The target is the ribonuclease P protein component from bacteria.

Target sequence: MEADGIGREEGQEVGAGAHARRFPKAERLRRSGDIQLVLSRGSRHSLGGMQLLTAERPGRAGTRAGFIVKRKLGCACMRNLMKRRMREAYRDVKHRLGPGRDLVVSATAVLDYKAVRRNLEELLARSGAIENHGKPE

Starting binder: DEDEYLKMILKLMDAAEEAYEEGLSFEDTIELAGLKAEPYDLEEANEKRKNWNEILEKGDFDVDVSDDMEKIAFVDEDGNVLAAFKVINQ

Backbone model:
């Protein structure tokens, strides 16, 4: 069961700390049909080795998010780590989300948490899912 | 094979969602995903999967696939293995 990069590796750093905020089942985009709809018809934004695809869900109360990585991103341990980093970054910012959308967040490069968090916030702002309060200059 | 990797993960996630709705066993869930499986390590796998219904209800898991695509695991948000199996090649 402890095989080839499956599960958490000792010493891996993910995010900033303990998580009090829930990411409940209803906020997760998990059905392949729903994900494929976002991938095929959603608006795509790319930044720094990450992509965000969005599809609006008028009349829906909440936003749902799914997280995917490509096999070629790296070994199993890196793929798992990147998905965890994306989920952690999302949990840290989801309180700022506007009206209901289906989101797919993907990675094409291995990034540390700081880069994931920065890129995700900017991608969400570009997509209109959160308000962009200014660009660093 | 990039498409195959993602398709396998999505099939397993779909199967897990349906398994929760239908009350399916771990083994039936894997068969629903179109995979043939044997216990990865019978004693460890059996210990983890006896809570399969609780894993499905909580719903905060993801799917990890080994580099050789022979070993698959449902993992929690911290990366702990919740249930695992070995794919039988056809």
């Amino acid at each position: 069961m402890e095989a080839d990069g499956i599960g958490r590796e000792e010493g891996q750093e993910v995010g900033a700390g303990a998580h009090a905020r829930r990411f409940p089942k209803a906020e997760r985009l998990r059905r392949s049909g729903d994900i494929q709809l976002v991938l095929s018809r959603g608006s795509r934004h790319s930044l720094g080795g990450m992509q965000l695809l969005t599809a609006e869900r008028p009349g829906r109360a909440g936003t749902r998010a799914g997280f995917i990585v490509k096999r070629k991103l790296g070994c199993a341990c890196m793929r798992n780590l990147m998905k965890r980093r994306m989920r952690e970054a999302y949990r840290d910012v989801k309180h700022r989300l506007g009206p209901g959308r289906d989101l797919v967040v993907s990675a094409t490069a291995v990034l540390d948490y700081k880069a994931v968090r920065r890129n995700l916030e900017e991608l969400l702002a570009r997509s209109g899912a959160i308000e962009n309060h200014g660009k660093p200059e | 094979d990039e498409d195959e990797y993602l398709k396998m993960i999505l099939k397993l996630m779909d199967a897990a969602e349906e398994a929760y709705e239908e009350g399916l066993s771990f083994e039936d869930t894997i068969e629903l995903a179109g995979l043939k499986a044997e216990p990865y390590d019978l004693e460890e796998a059996n210990e983890k999967r006896k809570n399969w219904n609780e894993i499905l209800e909580k719903g905060d898991f993801d799917v990890d696939v080994s580099d050789d695509m022979e070993k698959i695991a449902f993992v929690d948000e911290d990366g702990n293995v919740l249930a695992a199996f070995k794919v039988i090649n056809q």

All structures and effects on binding described here are computational predictions, not measurements.

## Trial 1: Glu2→Arg

Replacing the binder's Glu2 with arginine makes predicted binding much weaker. Glu2, in the N-terminal loop, lies against the target's Arg71 and Lys72 and hydrogen-bonds to their backbone. The variant has no reliable placement on the target, plausibly because a positive charge now faces two others. The starting design remains the baseline.

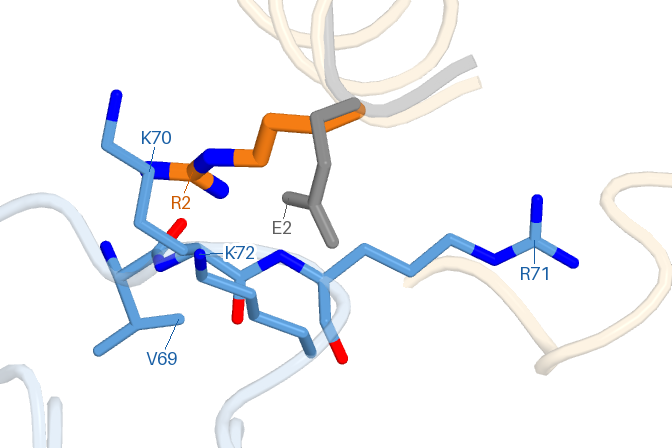
Glu2→Arg overlaid on the baseline pose, with the old side chain gray, the new one orange and target residues Lys70, Arg71 and Lys72 blue. These views use one predicted model apiece and draw its polar contacts as dashes; the discussion ignores those that don't recur across predictions.

## Trial 2: Lys48→Asp and Asp62→Ser

Together, Lys48→Asp and Asp62→Ser are predicted to be strongly deleterious, and neither is kept. Lys48, in the binder's third helix, has no steady target contact, whereas Asp62, in its first strand, forms salt bridges with target Lys83 and Arg87. No convincing complex emerges. I suspect the neutral serine, which cannot replace those bridges, but the pair does not isolate it.

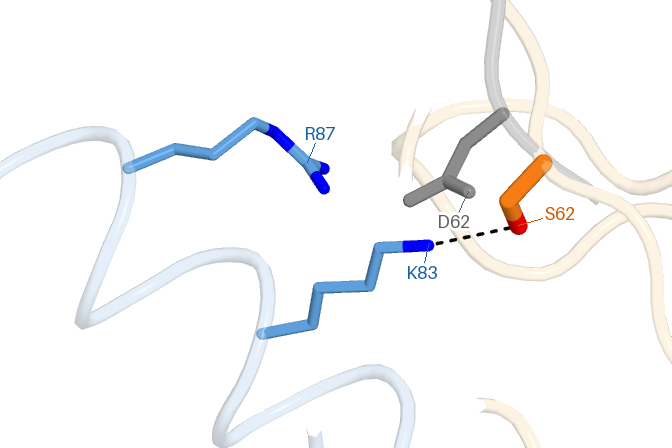
Asp62→Ser beside target Lys83 and Arg87.

## Trial 3: Val81→Ala

Val81→Ala is predicted to be neutral, so the baseline stands. This loop valine only grazes target Ile6 and Gly7. Alanine still brushes Gly7, while binder Ser66 loses its contact with Ile6. The extra bulk of valine seems to contribute little.

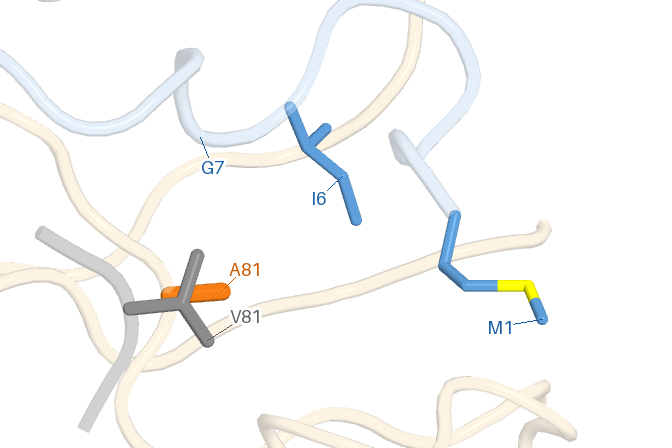
Val81→Ala near target Met1, Ile6 and Gly7.

## Trial 4: Glu2→Gln and Tyr5→Asn

With Glu2→Gln and Tyr5→Asn, the modelled interface deteriorates sharply, and both are dropped. Tyr5, in the binder's first helix, rests against target Lys70, Arg71 and Arg79 and hydrogen-bonds to Arg79. The variant cannot be placed with confidence. Losing charge at position 2, or reach and surface at position 5, could each loosen the hold on this basic patch.

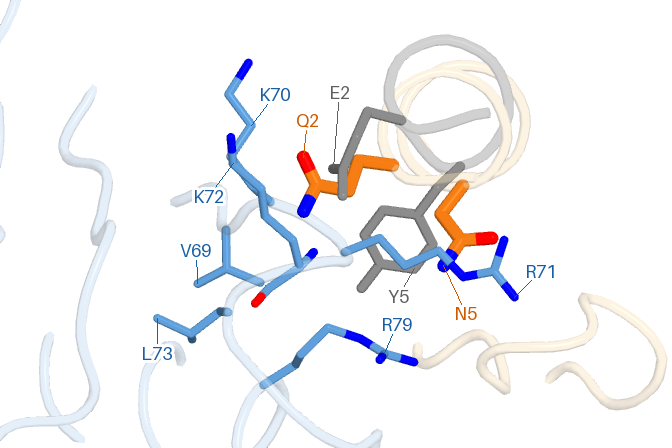
Glu2→Gln and Tyr5→Asn overlaid on the baseline pose, near target Lys70, Arg71, Lys72 and Arg79.

## Trial 5: Asp1→Asn and Asp62→Asn

The predicted effect of Asp1→Asn with Asp62→Asn is strongly negative, leaving the baseline unchanged. Binder Asp1 only skims target Arg71. At position 62, asparagine keeps the shape of aspartate but lacks the charge that pairs with target Lys83 and Arg87. The binding mode becomes uncertain, again casting suspicion on position 62 without excluding its partner.

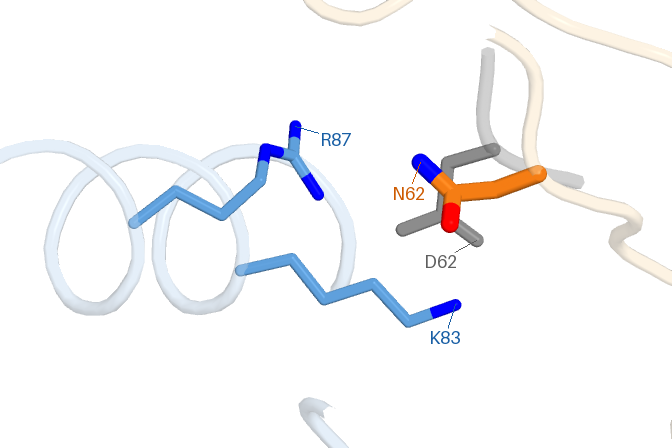
Asp62→Asn facing target Lys83 and Arg87.

## Trial 6: Leu6→Tyr and Asp67→Glu

Predicted binding is far weaker with Leu6→Tyr and Asp67→Glu, and the pair is discarded. Binder Leu6 makes a hydrophobic contact with target Ile68. Asp67, in a binder loop, sits against target Cys75, hydrogen-bonds to the Ala76 backbone and forms a salt bridge with Arg79. Either larger side chain might overfill its site, though there is no dependable pose to inspect.

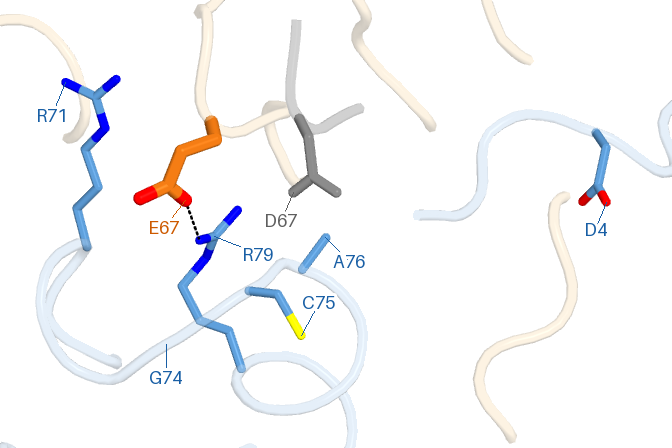
Asp67→Glu among target Arg71, Cys75, Ala76 and Arg79.

## Trial 7: Tyr5→Glu and Asp64→Asn

With Tyr5→Glu and Asp64→Asn, the modelled interface improves, and this becomes the baseline. Glu5 gives up the ring's packing against target Lys70 and Arg79, but stays against Arg71 and forms salt bridges with both arginines. In the first strand, Asn64 still contacts target Ile6 and Asn80, exchanging hydrogen bonds to Asn80 and the Gly7 backbone for one to the Ile6 backbone.

Binder Asp60 and Ser66 also gain backbone hydrogen bonds to target Arg28 and Arg71, respectively, as Ser66 leaves Ile6. Charge pairing at position 5 is an attractive explanation, but the credit belongs to the pair.

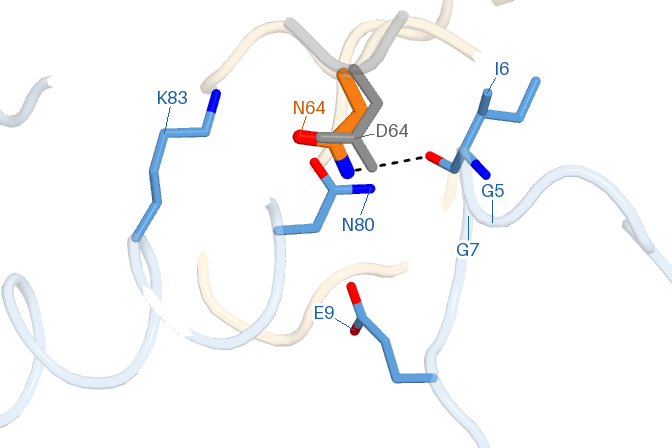
Asp64→Asn near target Ile6, Gly7, Asn80 and Lys83.

## Trial 8: Lys58→Phe and Asp78→Asn

Combining Lys58→Phe with Asp78→Asn has a large negative predicted effect, so neither carries forward. Lys58, in the binder's fourth helix, hardly reaches target Lys25, and its loop residue Asp78 only brushes target Ala18 and Arg84. Such marginal contacts do not explain why the variant lacks a reliable pose.

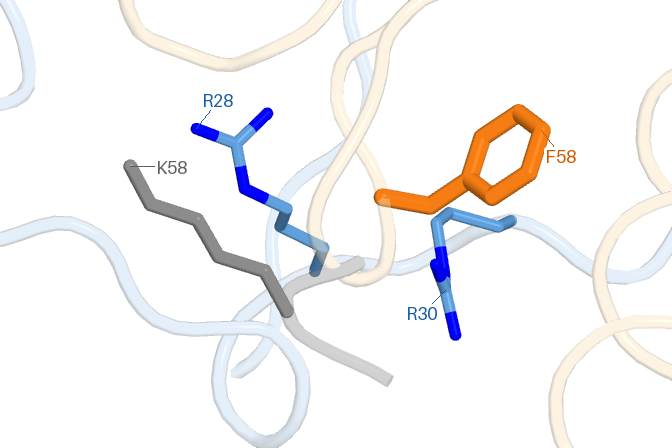
Lys58→Phe overlaid on the baseline pose, with target Arg28 and Arg30.

## Trial 9: Met13→Gln and Glu17→Ile

Met13→Gln and Glu17→Ile are together predicted to be beneficial, and both enter the baseline. In the first helix, Met13 leaned on target Arg30, whereas the polar Gln13 hydrogen-bonds to its backbone. Ile17 gives up salt bridges with target Arg30 and Arg31 but packs against both, a reminder that arginine has a hydrocarbon stem as well as a charged tip.

A backbone hydrogen bond to target Lys25 also passes from binder Leu56 to Glu57, and binder Gly59 loses its bond to Arg30. The contributions of the two replacements cannot be separated here.

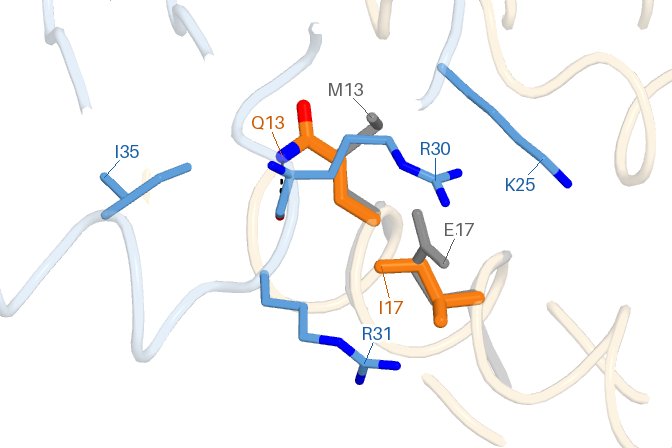
Met13→Gln and Glu17→Ile near target Arg30, Arg31 and Ile35.

## Trial 10: Lys58→Tyr and Phe61→Tyr

Lys58→Tyr with Phe61→Tyr makes predicted binding much weaker, and the baseline holds. Binder Lys58 grazes target Arg22 and Lys25, and binder Phe61 grazes Arg28. These contacts do not account for the loss of a well-defined complex. Both variants with an aromatic residue at 58 fare badly, but each carries a second replacement.

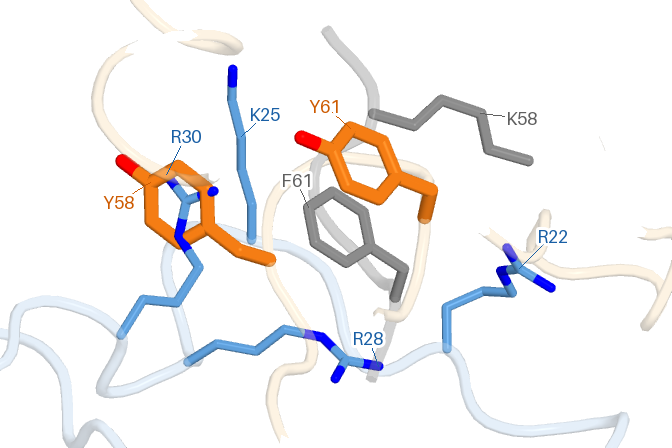
Lys58→Tyr and Phe61→Tyr overlaid on the baseline pose, near target Arg22, Lys25, Arg28 and Arg30.

## Trial 11: Asp3→Ser and Asp14→Ser

After Asp3→Ser and Asp14→Ser, the modelled interface deteriorates severely, so both aspartates stay. Binder Asp3 lies against target Lys70 and hydrogen-bonds to the Arg71 backbone. Binder Asp14 bonds to both the backbone and side chain of target Ser32. The variant's placement is uncertain, and the shorter, neutral serine may be unable to reproduce either arrangement.

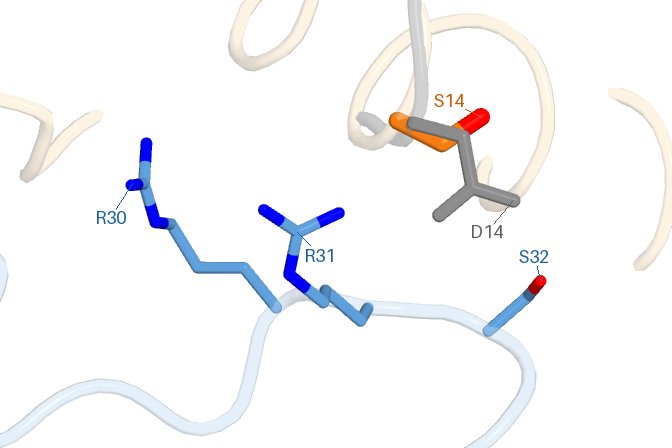
Asp14→Ser overlaid on the baseline pose, beside target Arg30, Arg31 and Ser32.

## Trial 12: Glu77→Asp

Glu77→Asp gives stronger predicted binding and is carried into the baseline. In this binder loop, glutamate formed salt bridges with target Arg22, Arg28 and Arg91 and contacted Phe23. Aspartate keeps Arg28 and Arg91, releases the others, and engages target Arg87 through a salt bridge and a backbone hydrogen bond.

The gain comes despite binder Gln13 and Asp60 losing their hydrogen bonds to the target. Since the charge is unchanged, the shorter side chain probably positions it better among the arginines.

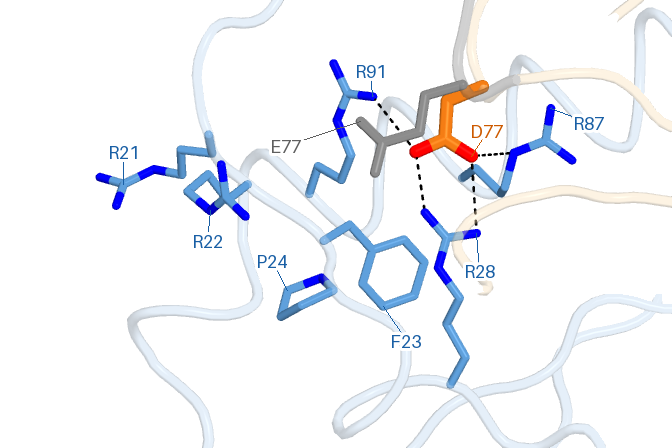
Glu77→Asp among target Arg22, Phe23, Arg28, Arg87 and Arg91.

## Trial 13: Leu10→Ile

Leu10→Ile is predicted to be highly deleterious and is not kept. Leu10, in the first helix, rests on target Ser32, and the isoleucine variant has no trustworthy pose. The two residues are the same size, but isoleucine branches closer to the backbone, which may suit the helix or its packing less well.

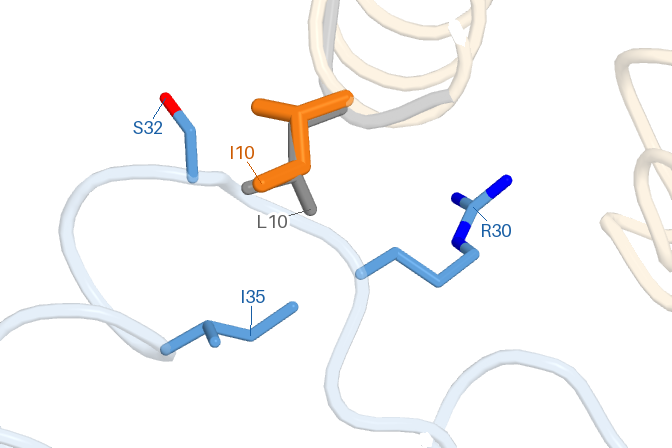
Leu10→Ile overlaid on the baseline pose, near target Arg30, Ser32 and Ile35.

## Trial 14: Glu5→Gln and Asp62→Asn

For Glu5→Gln with Asp62→Asn, the predicted effect is strongly negative, and the baseline keeps both acids. Glu5 pairs with target Arg71 and Arg79, and Asp62 with target Lys83 and Arg87. The amides preserve shape yet yield no convincing complex, suggesting that charge matters at one or both positions.

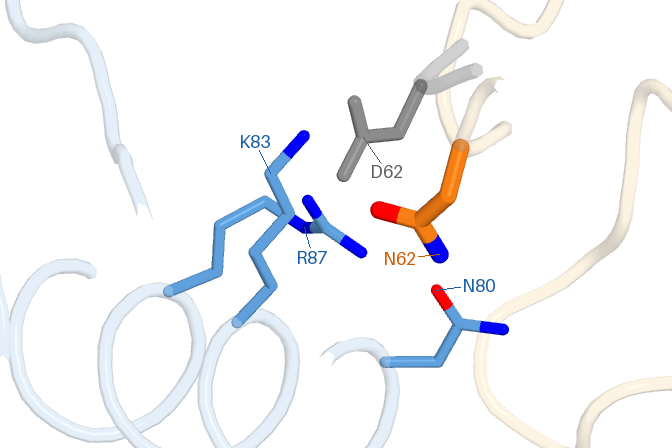
Asp62→Asn beside target Asn80, Lys83 and Arg87.

## Trial 15: Asp14→Glu

Asp14→Glu leaves predicted binding far weaker, so aspartate is retained. The charge is the same, but the binder can no longer be placed reliably. The extra methylene probably carries the carboxylate out of position for hydrogen bonding to the backbone and hydroxyl of target Ser32.

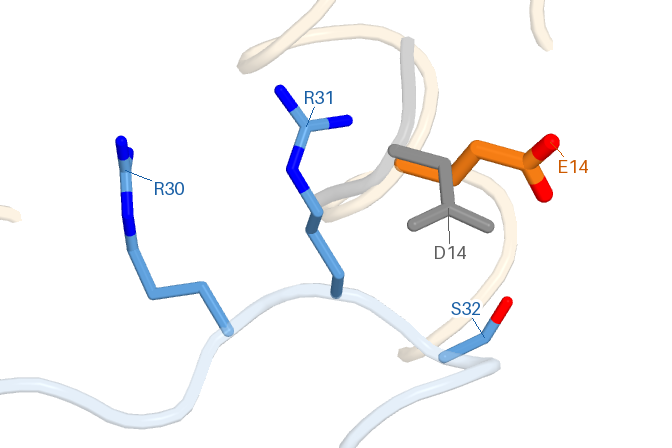
Asp14→Glu overlaid on the baseline pose, with target Arg30, Arg31 and Ser32.

## Trial 16: Asp60→Ser and Phe85→Tyr

With Asp60→Ser and Phe85→Tyr, the modelled interface deteriorates greatly, and neither is adopted. The binder's loop residue Asp60 skims target Phe23 and Arg28, and serine adds only faint contacts with Pro24 and Lys25. Position 85, in the third strand, has no steady target contact either way.

Binder Gly79 loses its main-chain hydrogen bond with target Arg8, while binder Gln13 regains its bond to the Arg30 backbone. The lost bond or the reduced negative charge may contribute, but the contacts do not clearly explain so large a drop.

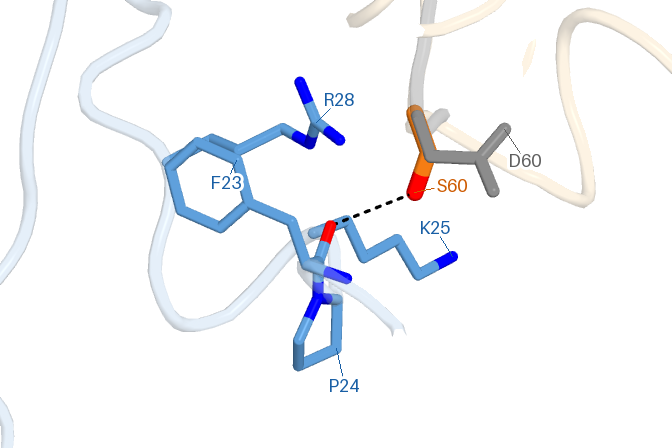
Asp60→Ser near target Phe23, Pro24, Lys25 and Arg28.

## Trial 17: Lys58→Phe and Asp77→Lys

The combination of Lys58→Phe and Asp77→Lys is predicted to be severely deleterious and is set aside. Binder Lys58 only brushes target Lys25, but Asp77 pairs with target Arg28, Arg87 and Arg91, which should repel a lysine. That could explain the absence of a reliable pose, although Phe58 also appeared in an earlier unfavorable pair.

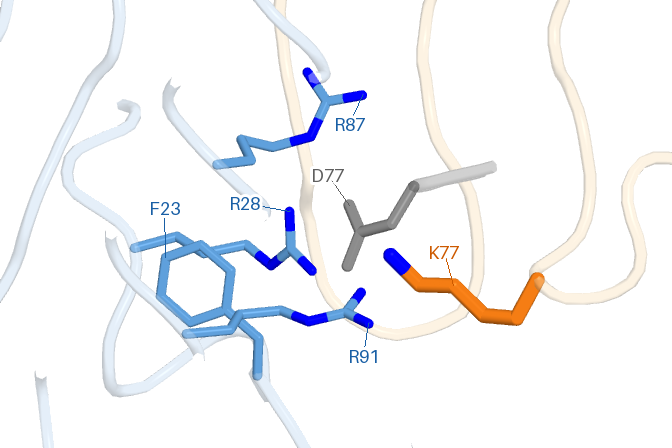
Asp77→Lys overlaid on the baseline pose, among target Arg28, Arg87 and Arg91.

## Trial 18: Ile17→Glu and Asp68→Glu

Ile17→Glu with Asp68→Glu leaves predicted binding essentially unchanged, and the baseline stays. Glu17 restores the salt bridges with target Arg30 and Arg31, while loop position 68 loses its faint contact with target Arg71. Binder Gln13 and Gly59 regain hydrogen bonds to Arg30, and binder Glu57 loses its bond to Lys25. Position 17 seems able to use either packing or charge, which cautions against crediting isoleucine alone in trial 9.

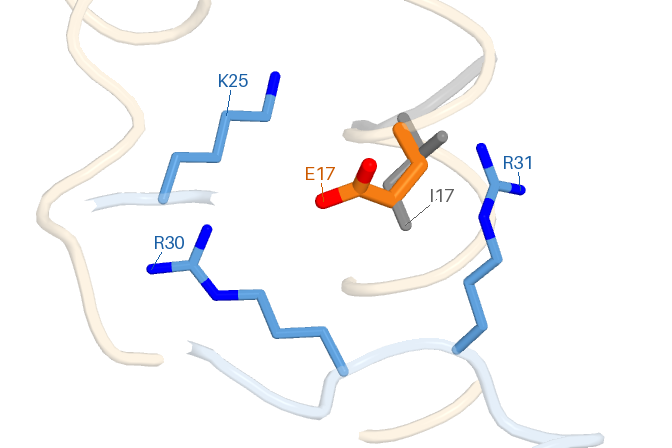
Ile17→Glu near target Lys25, Arg30 and Arg31.

## Trial 19: Leu10→Arg

Leu10→Arg has a strongly negative predicted effect, and leucine stays. It puts a long, positive side chain where leucine rested on target Ser32, and the complex becomes ill-defined. Repulsion from target Arg30 may contribute, but neutral isoleucine also fares badly, so a need for leucine's shape better fits both results.

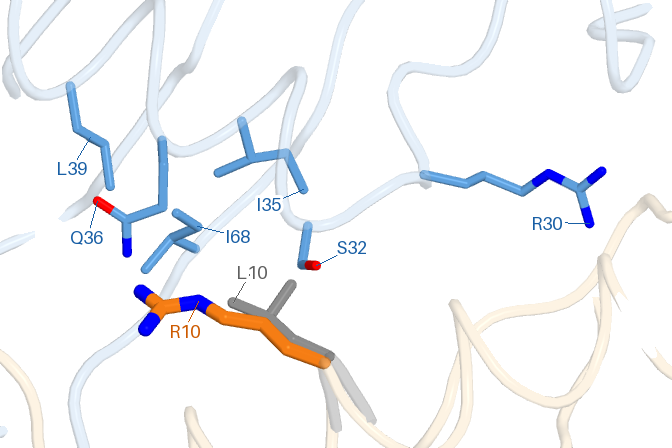
Leu10→Arg overlaid on the baseline pose, near target Arg30, Ser32, Ile35 and Ile68.

## The final design

The best design is the baseline from trial 12, carrying Tyr5→Glu, Met13→Gln, Glu17→Ile, Asp64→Asn and Glu77→Asp. Its interface is modelled with confidence, and its predicted binding is much stronger than that of the starting design.

Final binder: DEDEELKMILKLQDAAIEAYEEGLSFEDTIELAGLKAEPYDLEEANEKRKNWNEILEKGDFDVNVSDDMEKIAFVDDDGNVLAAFKVINQ

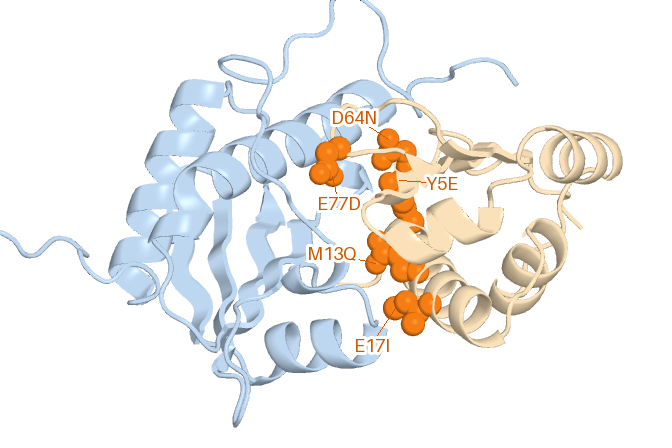
The final complex, with the target pale blue, the binder pale orange and side chains that differ from the start as orange spheres.

## What this target wants from a binder

The predictions favor well-placed acids against this basic surface. Binder Glu5 pairs with target Arg71 and Arg79, Asp62 with Lys83 and Arg87, Asp67 with Arg79, and Asp77 with Arg28, Arg87 and Arg91. Binder Asp1 and Glu21 add bridges to target Lys70 and Arg31. Length matters too: aspartate is preferred over glutamate at 77, and at 14, where it hydrogen-bonds to target Ser32.

Between the charges, the favored design sets Leu6 against target Ile68, Leu10 against Ser32, and Asn64 and Ala73 against Ile6. The binder's backbone at 63, 65 and 79 adds hydrogen bonds to target Lys83, Arg79 and Arg8. There appears to be latitude at 17, for isoleucine or glutamate, and at 81, for valine or alanine.

The predictions argue against arginine at 2 or 10, and against assuming that conservative replacements such as Leu10→Ile or Asp14→Glu are harmless. They also disfavor neutralizing Asp62, reversing the charge at 77 and placing an aromatic residue at 58, though those warnings rest only on paired replacements.